Biochemist: The target is the minor tail protein from unclassified Caudoviricetes.

Target sequence: MGNTVSIDDMPDVVHEPYAFLLDKTGCEPIVERSGYGKILLTHLGERTKMTIKFRLDGRKWRWEKSHLFIDGKQQPLASGWDMYVAIHKDPDNGRRNFTPEGARKAAIPASQEVDETYLPTAVAKELGSLRKLTVKETTTIVPTVVSGKNQYLITLADGESGQKFVFTFGFEANTWQVVDMLLVNASGYDVTSYVGESQLDAFLSEIMGIAGRASQVTYNPGGSTQQAAATNSTMVRKSTVIRV

Starting minibinder: MKFRARLPYYRAFFKARDQFLDAPQSEKRKYYEEAKRVRNEFREDLIRKGELNPAEGGLEFLREFLEKMEALL

Backbone model:
Amino acid sequence: MGNTVSIDDMPDVVHEPYAFLLDKTGCEPIVERSGYGKILLTHLGERTKMTIKFRLDGRKWRWEKSHLFIDGKQQPLASGWDMYVAIHKDPDNGRRNFTPEGARKAAIPASQEVDETYLPTAVAKELGSLRKLTVKETTTIVPTVVSGKNQYLITLADGESGQKFVFTFGFEANTWQVVDMLLVNASGYDVTSYVGESQLDAFLSEIMGIAGRASQVTYNPGGSTQQAAATNSTMVRKSTVIRV
Amino acid sequence: MKFRARLPYYRAFFKARDQFLDAPQSEKRKYYEEAKRVRNEFREDLIRKGELNPAEGGLEFLREFLEKMEALL
């Protein structure tokens, strides 16, 4: 606990596996000093435990030892390739149910249910668009008004996974705009900063059931994880037209 | 601050690697070249900032991926 250190203070050899784990899992690994000239990097997923020990050898830090367990079974871990294989084989790499180290509880503004006839036209249109695109029966889409502010929320909540996506609308420059977006995991943590653009699209389609996005990629970009060389593949992320 | 400035390079590299692995054989070379380009730009940036001594190597974790990808071409 008292030995946890900032990744910025760590040598480059620690940065690389840290960045890999962060990119692939959305979780920040734990970095600790474990004695003089020793650094421990730890990733704890639901089914995966990965530790990498670095040792200062002269003036250079080196990857000394590592351990990987998946479902309690030890696996090889000697290189970045072994890390890739481990994460790729583990569909529960923590991506959907993890609470990243350093994540904070989501701070959703206090708000109250609103009679939809009182919604500004721009907010009502977005609400209607989201409802039209949502095909998952367990996803609720609820508008609320922020207490004490001229702002509205549209909250998408998936009853199956317990995850939420929150749009905040504010009145700026004489028009209603989305001024914030918040992604909340099932444990109530704000995970917005840990999700890349393509992972956000997958989250909306797979978790919230925004079918237009998934099936149409298209909002002009071509929506699969396939290569983008196809002429129309327009996997260009304009498919997120609902972000207006 | 060093890590936050570096993270976009790591993400771009890993994206290209993932695209390489998912691509049909006829398209793998372009993603290999993209990953290689990203690592080269990253190295140049680190050298310019005085954060990498070119005589001592650097970004070897990423180089291992490039070697594997090259072998799969």
């Amino acid at each position: 606990m008292g030995n946890t250190v900032s990744i910025d203070d760590m040598p480059d050899v620690v940065h690389e596996p840290y960045a890999f784990l962060l990119d692939k899992t959305g979780c920040e690994p734990i970095v600790e000093r474990s004695g003089y000239g020793k650094i421990l990097l730890t990733h704890l997923g639901e089914r995966t435990k990965m530790t990498i020990k670095f040792r200062l050898d002269g003036r250079k830090w080196r990857w000394e030892k590592s351990h990987l367990f998946i479902d309690g079974k030890q696996q090889p871990l000697a290189s970045g390739w072994d890390m890739y294989v481990a994460i790729h084989k583990d569909p529960d790499n923590g991506r959907r149910n993890f609470t990243p180290e350093g994540a904070r509880k989501a701070a959703i503004p206090a708000s109250q249910e609103v009679d939809e006839t009182y919604l500004p036209t721009a907010v009502a249109k977005e609400l209607g668009s989201l409802r039209k695109l949502t095909v998952k029966e367990t996803t609720t889409i609820v508008p609320t008004v922020v207490s004490g502010k001229n702002q509205y929320l549209i909250t998408l909540a998936d009853g199956e996974s317990g995850q939420k996506f929150v749009f905040t609308f504010g009145f700026e420059a004489n028009t209603w705009q989305v001024v914030d977006m918040l992604l909340v995991n099932a444990s109530g943590y704000d995970v917005t900063s840990y999700v890349g653009e393509s992972q956000l699209d997958a989250f909306l389609s797979e978790i919230m059931g925004i079918a237009g996005r998934a099936s149409q990629v298209t909002y002009n970009p071509g929506g699969s994880t396939q290569q983008a060389a196809a002429t129309n593949s327009t996997m260009v992320r304009k498919s997120t037209v609902i972000r207006v | 601050m060093k890590f936050r400035a570096r993270l976009p390079y790591y993400r771009a590299f890993f994206k290209a690697r993932d695209q390489f692995l998912d691509a049909p054989q006829s398209e793998k070379r372009k993603y290999y070249e993209e990953a290689k380009r990203v690592r080269n730009e990253f190295r140049e940036d680190l050298i310019r900032k005085g954060e990498l001594n070119p005589a001592e190597g650097g970004l070897e974790f990423l180089r291992e991926f490039l070697e594997k990808m090259e072998a799969l071409l």

Structural biologist: All structures and binding outcomes here are computed predictions, not experimental measurements.

Biochemist: In the binder, Met1 and Leu62 make backbone hydrogen bonds to target Asp8 and Glu16, respectively. How do you rate p.Met1His with p.Leu62Tyr?

Structural biologist: Harmful, the predictions say, so the starting design remains the parent. The pose shifts, His1 only grazes Asp8, and Tyr62 rests against Glu16. Losing both hydrogen bonds may outweigh a new salt bridge from binder Arg11 to target Asp23.

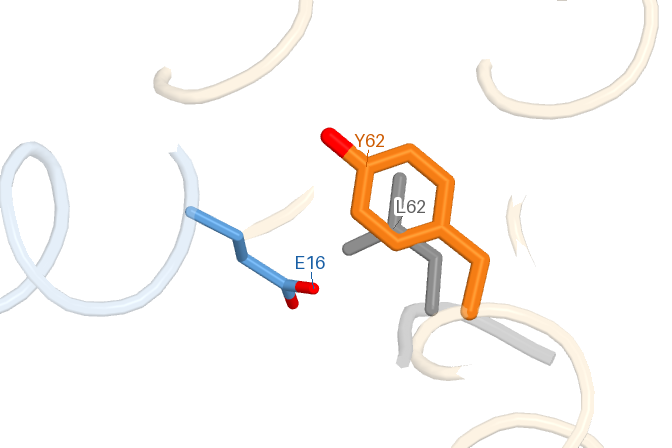
The p.Leu62Tyr substitution beside target Glu16, with the old binder overlaid on the new pose, the old side chain gray, the new orange and target residues blue. These views use one predicted model apiece and draw its polar contacts as dashes; the text goes by what most predictions agree on, which may be fewer bonds.

Biochemist: Binder Tyr10 lies against target His15, Glu16 and Ala19, while Glu27 has no steady contact. Does p.Tyr10Arg with p.Glu27Tyr bind more tightly than the parent?

Structural biologist: No, predicted binding is weaker. This mutant has no reliable pose, so I can only suspect that flexible, charged arginine replaces the ring poorly.

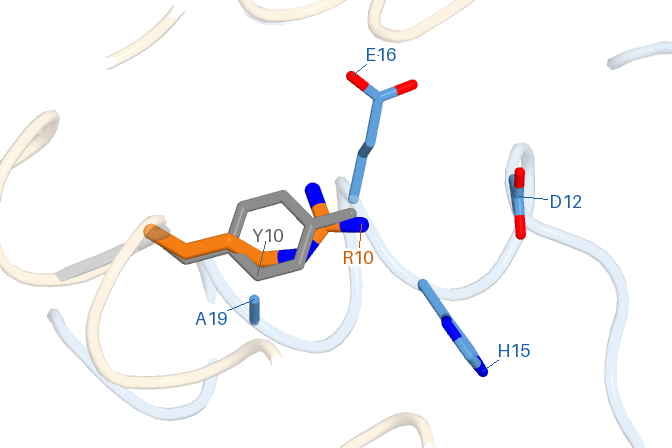
The p.Tyr10Arg substitution overlaid on the parent's pose, near target Asp12, His15, Glu16 and Ala19.

Biochemist: At those same positions, how's binding affected by p.Tyr10His with p.Glu27Leu?

Structural biologist: Negatively, in the prediction. The binder shifts, and His10 keeps target Glu16 and Ala19 but loses His15, while Leu27 makes no lasting contact. The smaller, more polar ring may cover this patch less well.

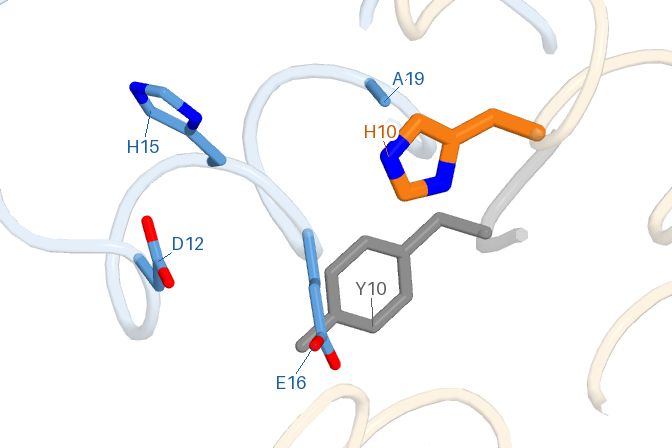
The p.Tyr10His substitution with target Asp12, His15, Glu16 and Ala19.

Biochemist: Rate p.Met1Ser with p.Tyr10Phe, again changing the residues at target Asp8 and the His15 patch.

Structural biologist: Strongly beneficial by prediction, making this the new parent. Ser1 hydrogen-bonds to Asp8 and nestles against it, while Phe10 keeps tyrosine's partners. A small polar residue may suit the aspartate, and a plain ring the patch, but I can't separate their contributions.

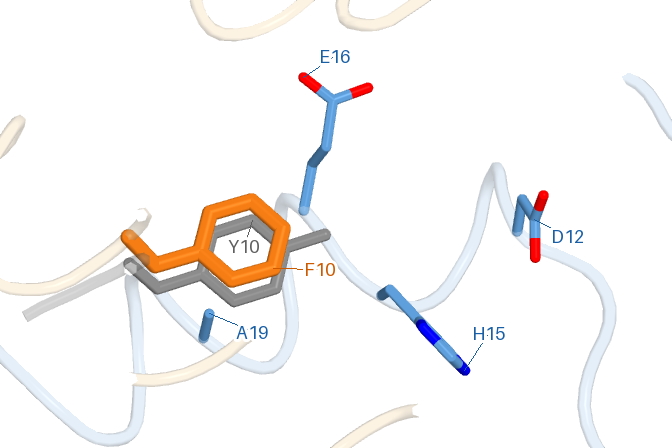
The p.Tyr10Phe substitution with target Asp12, His15, Glu16 and Ala19.

Biochemist: Binder Glu56 brushes target Lys60. Phe61 makes a backbone hydrogen bond to target Glu16 and sits among Glu16, Pro17, Phe20, Trp63, Gly80 and Met83. Does p.Glu56Ser with p.Phe61Tyr tighten binding?

Structural biologist: No, modelled binding weakens, and the parent stays. Ser56 has no stable partner, Tyr61 loses Pro17, Gly80 and Met83, and binder Phe65 leaves target Phe20. Looser packing in this largely nonpolar pocket may be responsible.

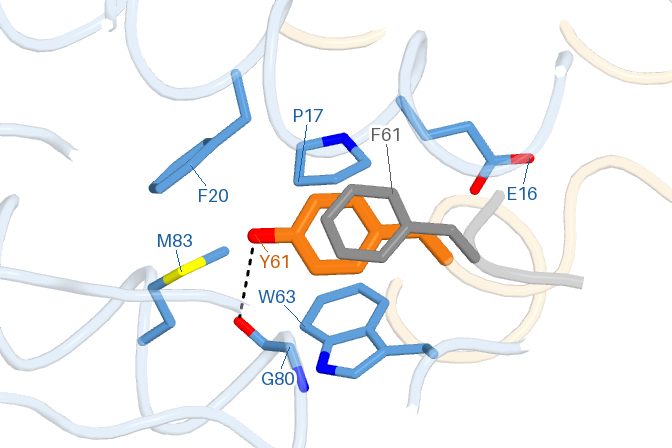
The p.Phe61Tyr substitution among target Glu16, Pro17, Phe20, Trp63, Gly80 and Met83.

Biochemist: Binder Arg17 touches target Tyr84 and lies near Lys24. How's binding affected when p.Arg17Val accompanies p.Phe61Tyr in that pocket?

Structural biologist: Positively, as computed, and both carry forward. Val17 meets target Trp81 and Tyr84, Tyr61 keeps every pocket partner except Met83, and binder Phe14 gains Tyr84. Valine plausibly helps by removing a positive charge near Lys24 and offering the aromatics a nonpolar surface.

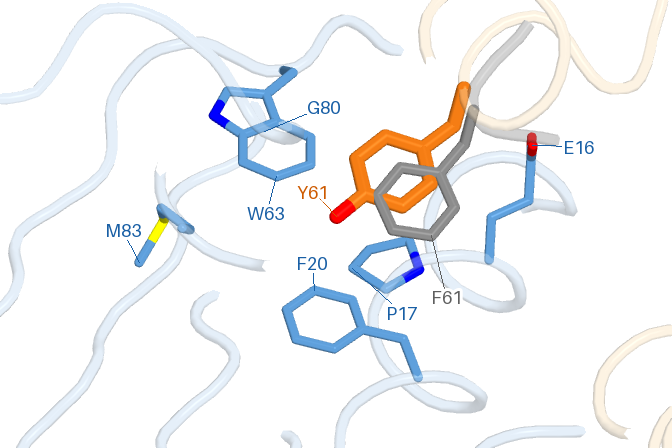
The p.Phe61Tyr substitution with target Glu16, Pro17, Phe20, Trp63, Gly80 and Met83.

Biochemist: Binder Arg6 forms a salt bridge with target Asp12 and a hydrogen bond with His15. Phe14 touches target Ala19, Phe20 and Tyr84. Your rating of p.Arg6Glu with p.Phe14Val?

Structural biologist: Expected to be harmful. Glu6 keeps the His15 bond but puts like charges together at Asp12. Val14 reaches target Asp23, yet loses Ala19 and a backbone hydrogen bond to Tyr84. Either repulsion or the missing ring could be to blame.

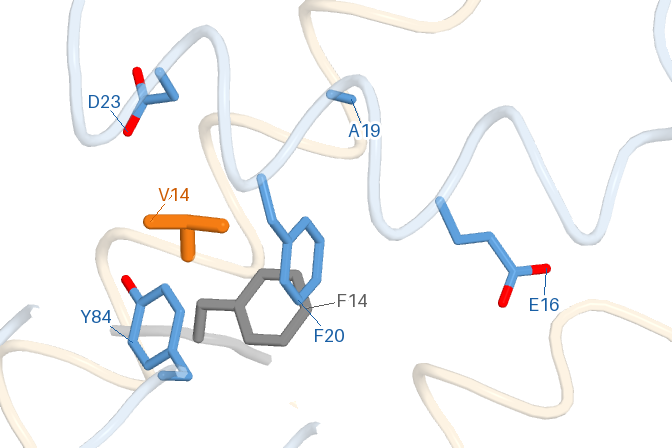
The p.Phe14Val substitution near target Ala19, Phe20, Asp23 and Tyr84.

Biochemist: Binder Phe10 covers the target's His15 patch, and Tyr61 occupies the pocket by Trp63. Is a mutant with p.Phe10Tyr and p.Tyr61Trp a tighter binder?

Structural biologist: No, predicted binding is essentially unchanged, so neither is kept. Both rings retain the same partners, suggesting that these sites accept several large aromatics. It also hints that Ser1 mattered in the earlier gain.

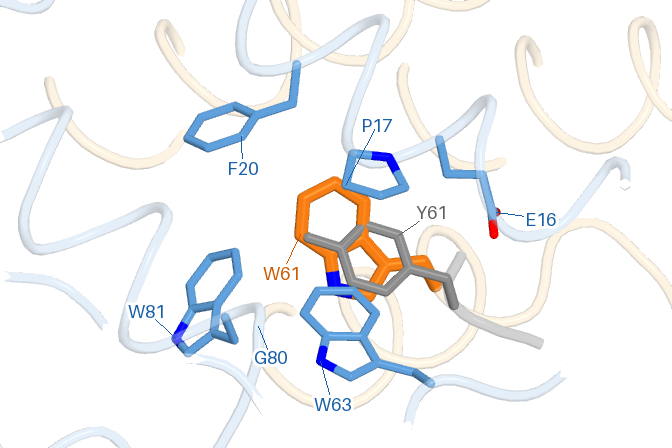
The p.Tyr61Trp substitution among target Glu16, Pro17, Phe20, Trp63, Gly80 and Trp81.

Biochemist: How's binding affected by p.Phe10Leu with p.Phe14Val, replacing two rings that share target Ala19?

Structural biologist: Negatively, according to the predictions. Leu10 trades target His15 for Phe20, and Val14 again loses Ala19 and the bond to Tyr84. Hydrophobicity alone seems insufficient, perhaps because broad rings cover this target helix better.

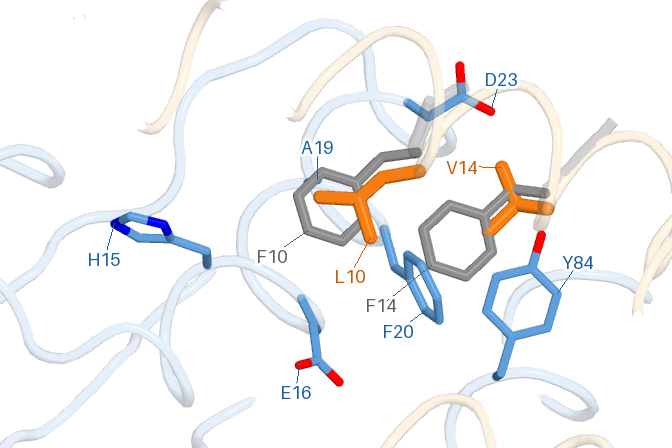
The p.Phe10Leu and p.Phe14Val substitutions with target His15, Glu16, Ala19, Phe20, Asp23 and Tyr84.

Biochemist: Binder Phe3 contacts target Ile7, His15, Tyr18, Ala19 and Leu22, with a backbone hydrogen bond to Asp8. Phe65 touches target Gly80, Trp81 and Tyr84. Rate p.Phe3Tyr with p.Phe65Tyr.

Structural biologist: Very harmful, as modelled. Tyr3 loses Leu22 and the Asp8 bond, whereas Tyr65 keeps its neighbours. I suspect a hydroxyl fits poorly in the mostly nonpolar site around position 3, though Tyr65 may contribute.

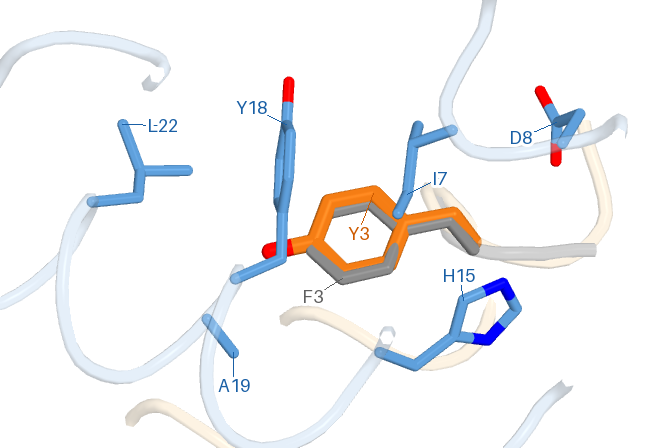
The p.Phe3Tyr substitution among target Ile7, Asp8, His15, Tyr18, Ala19 and Leu22.

Biochemist: The parent's Glu56 has no steady contact, and Tyr61 sits in its pocket. Does p.Glu56Ile with p.Tyr61Phe bind more tightly?

Structural biologist: No, computed binding is about the same, and the parent stands. Ile56 finds no partner either, and Phe61 keeps tyrosine's contacts, so the hydroxyl looks dispensable here.

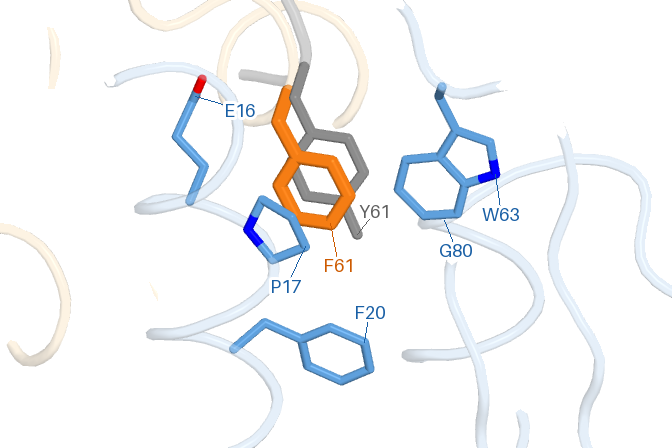
The p.Tyr61Phe substitution with target Glu16, Pro17, Phe20, Trp63 and Gly80.

Biochemist: Target Glu16 meets both the binder's Phe10 ring and its Leu62 backbone. What do p.Phe10Ile and p.Leu62Arg together do to binding?

Structural biologist: They are predicted to weaken it greatly. Arg62 gains a salt bridge to Glu16 but loses the backbone bond. Ile10 misses target His15, and binder Phe3 and Leu7 both leave target Leu22. The charge pair apparently can't compensate for poorer packing along the binder's first helix.

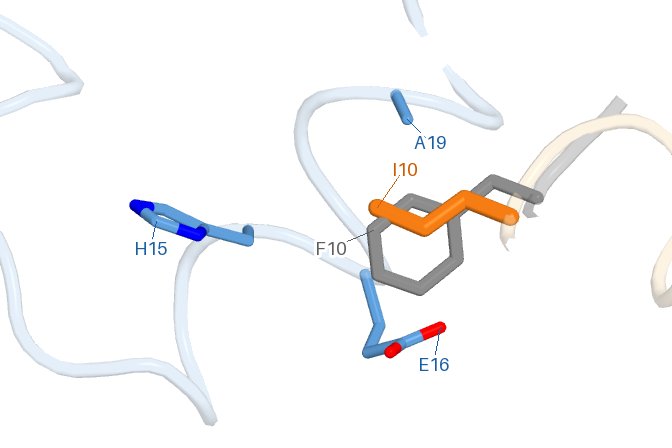
The p.Phe10Ile substitution beside target His15, Glu16 and Ala19.

Biochemist: Binder Arg6 engages target Asp12 and His15, while Val17 touches target Trp81 and Tyr84. How would you rate p.Arg6Lys with p.Val17Ala?

Structural biologist: Neutral in the predictions, so neither is adopted. Lys6 preserves the salt bridge and hydrogen bond, and Ala17 keeps Tyr84 but not Trp81. A positive charge at 6 and a small nonpolar residue at 17 may be enough.

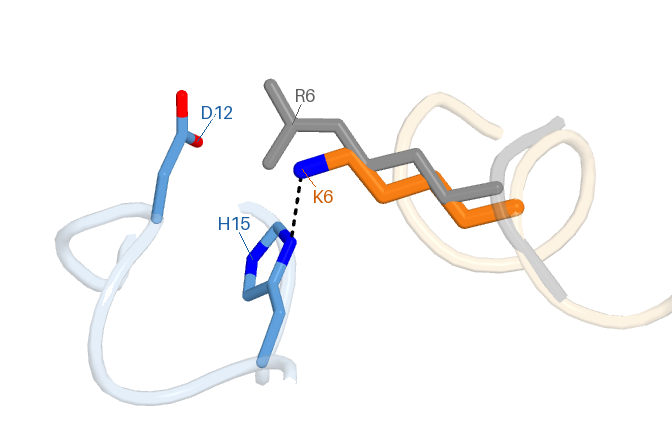
The p.Arg6Lys substitution beside target Asp12 and His15.

Biochemist: Binder Glu56 still lacks a partner, and Phe65 lies against target Gly80, Trp81 and Tyr84. Does p.Glu56Ser with p.Phe65Ile bind more tightly than the parent?

Structural biologist: Yes, it is predicted to, and it becomes the parent. Ser56 makes no steady contact, and Ile65 keeps Trp81 and Tyr84 but leaves Gly80, whose backbone now hydrogen-bonds to binder Tyr61 and Glu64. The smaller side chain may let that helix settle closer, though neither substitution is tested alone.

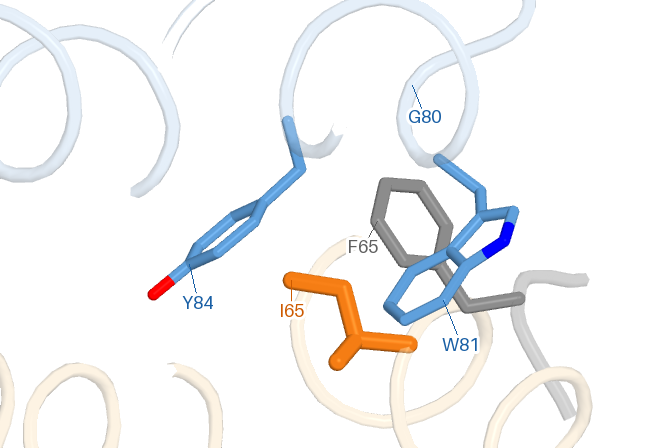
The p.Phe65Ile substitution beside target Gly80, Trp81 and Tyr84.

Biochemist: Besides that Gly80 bond, binder Tyr61 makes a backbone hydrogen bond to target Glu16, as does Leu62. How's binding affected by p.Tyr61Phe with p.Leu62Met?

Structural biologist: It isn't, really, as modelled, so the parent is retained. Both Glu16 bonds persist, while Phe61 loses target Pro17 and the Gly80 hydrogen bond. That bond appears to be optional.

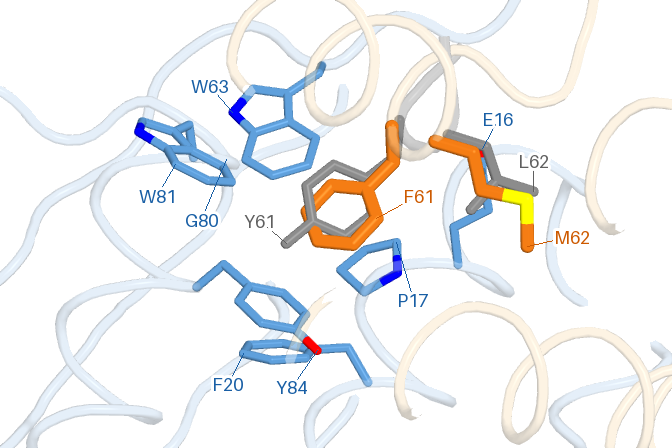
The p.Tyr61Phe and p.Leu62Met substitutions near target Glu16, Pro17, Phe20, Trp63 and Gly80.

Biochemist: Which design comes out best overall?

Structural biologist: The one carrying p.Met1Ser, p.Tyr10Phe, p.Arg17Val, p.Glu56Ser, p.Phe61Tyr and p.Phe65Ile. It is predicted to bind far better than the start, with a confidently modelled interface.

Its sequence: SKFRARLPYFRAFFKAVDQFLDAPQSEKRKYYEEAKRVRNEFREDLIRKGELNPASGGLEYLREILEKMEALL

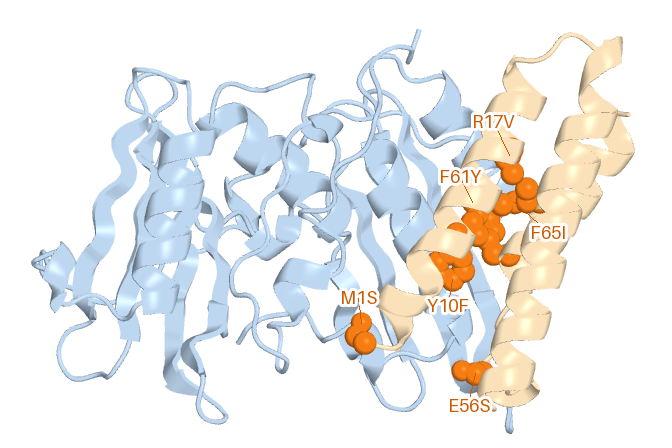
The final complex, with the target pale blue, the binder pale orange and side chains that differ from the start as orange spheres.

Biochemist: So what does this target want from a binder?

Structural biologist: Since substitutions come in pairs, each preference is an inference. On the binder's first helix, the predictions favor phenylalanine at 3 and 14 and phenylalanine or tyrosine at 10, covering the target helix around His15, Ala19 and Phe20. They also favor serine at 1 for target Asp8, a positive residue at 6 for Asp12, and a small nonpolar one at 17 beside Tyr84.

On the third helix, they favor an aromatic at 61, backbone hydrogen bonds from 61 and 62 to target Glu16, leucine or methionine at 62, and isoleucine at 65 against target Trp81 and Tyr84. They disfavor mutants with tyrosine at both 3 and 65, glutamate at 6, valine at 14, tyrosine or arginine at 62, or an aliphatic residue, histidine or arginine at 10.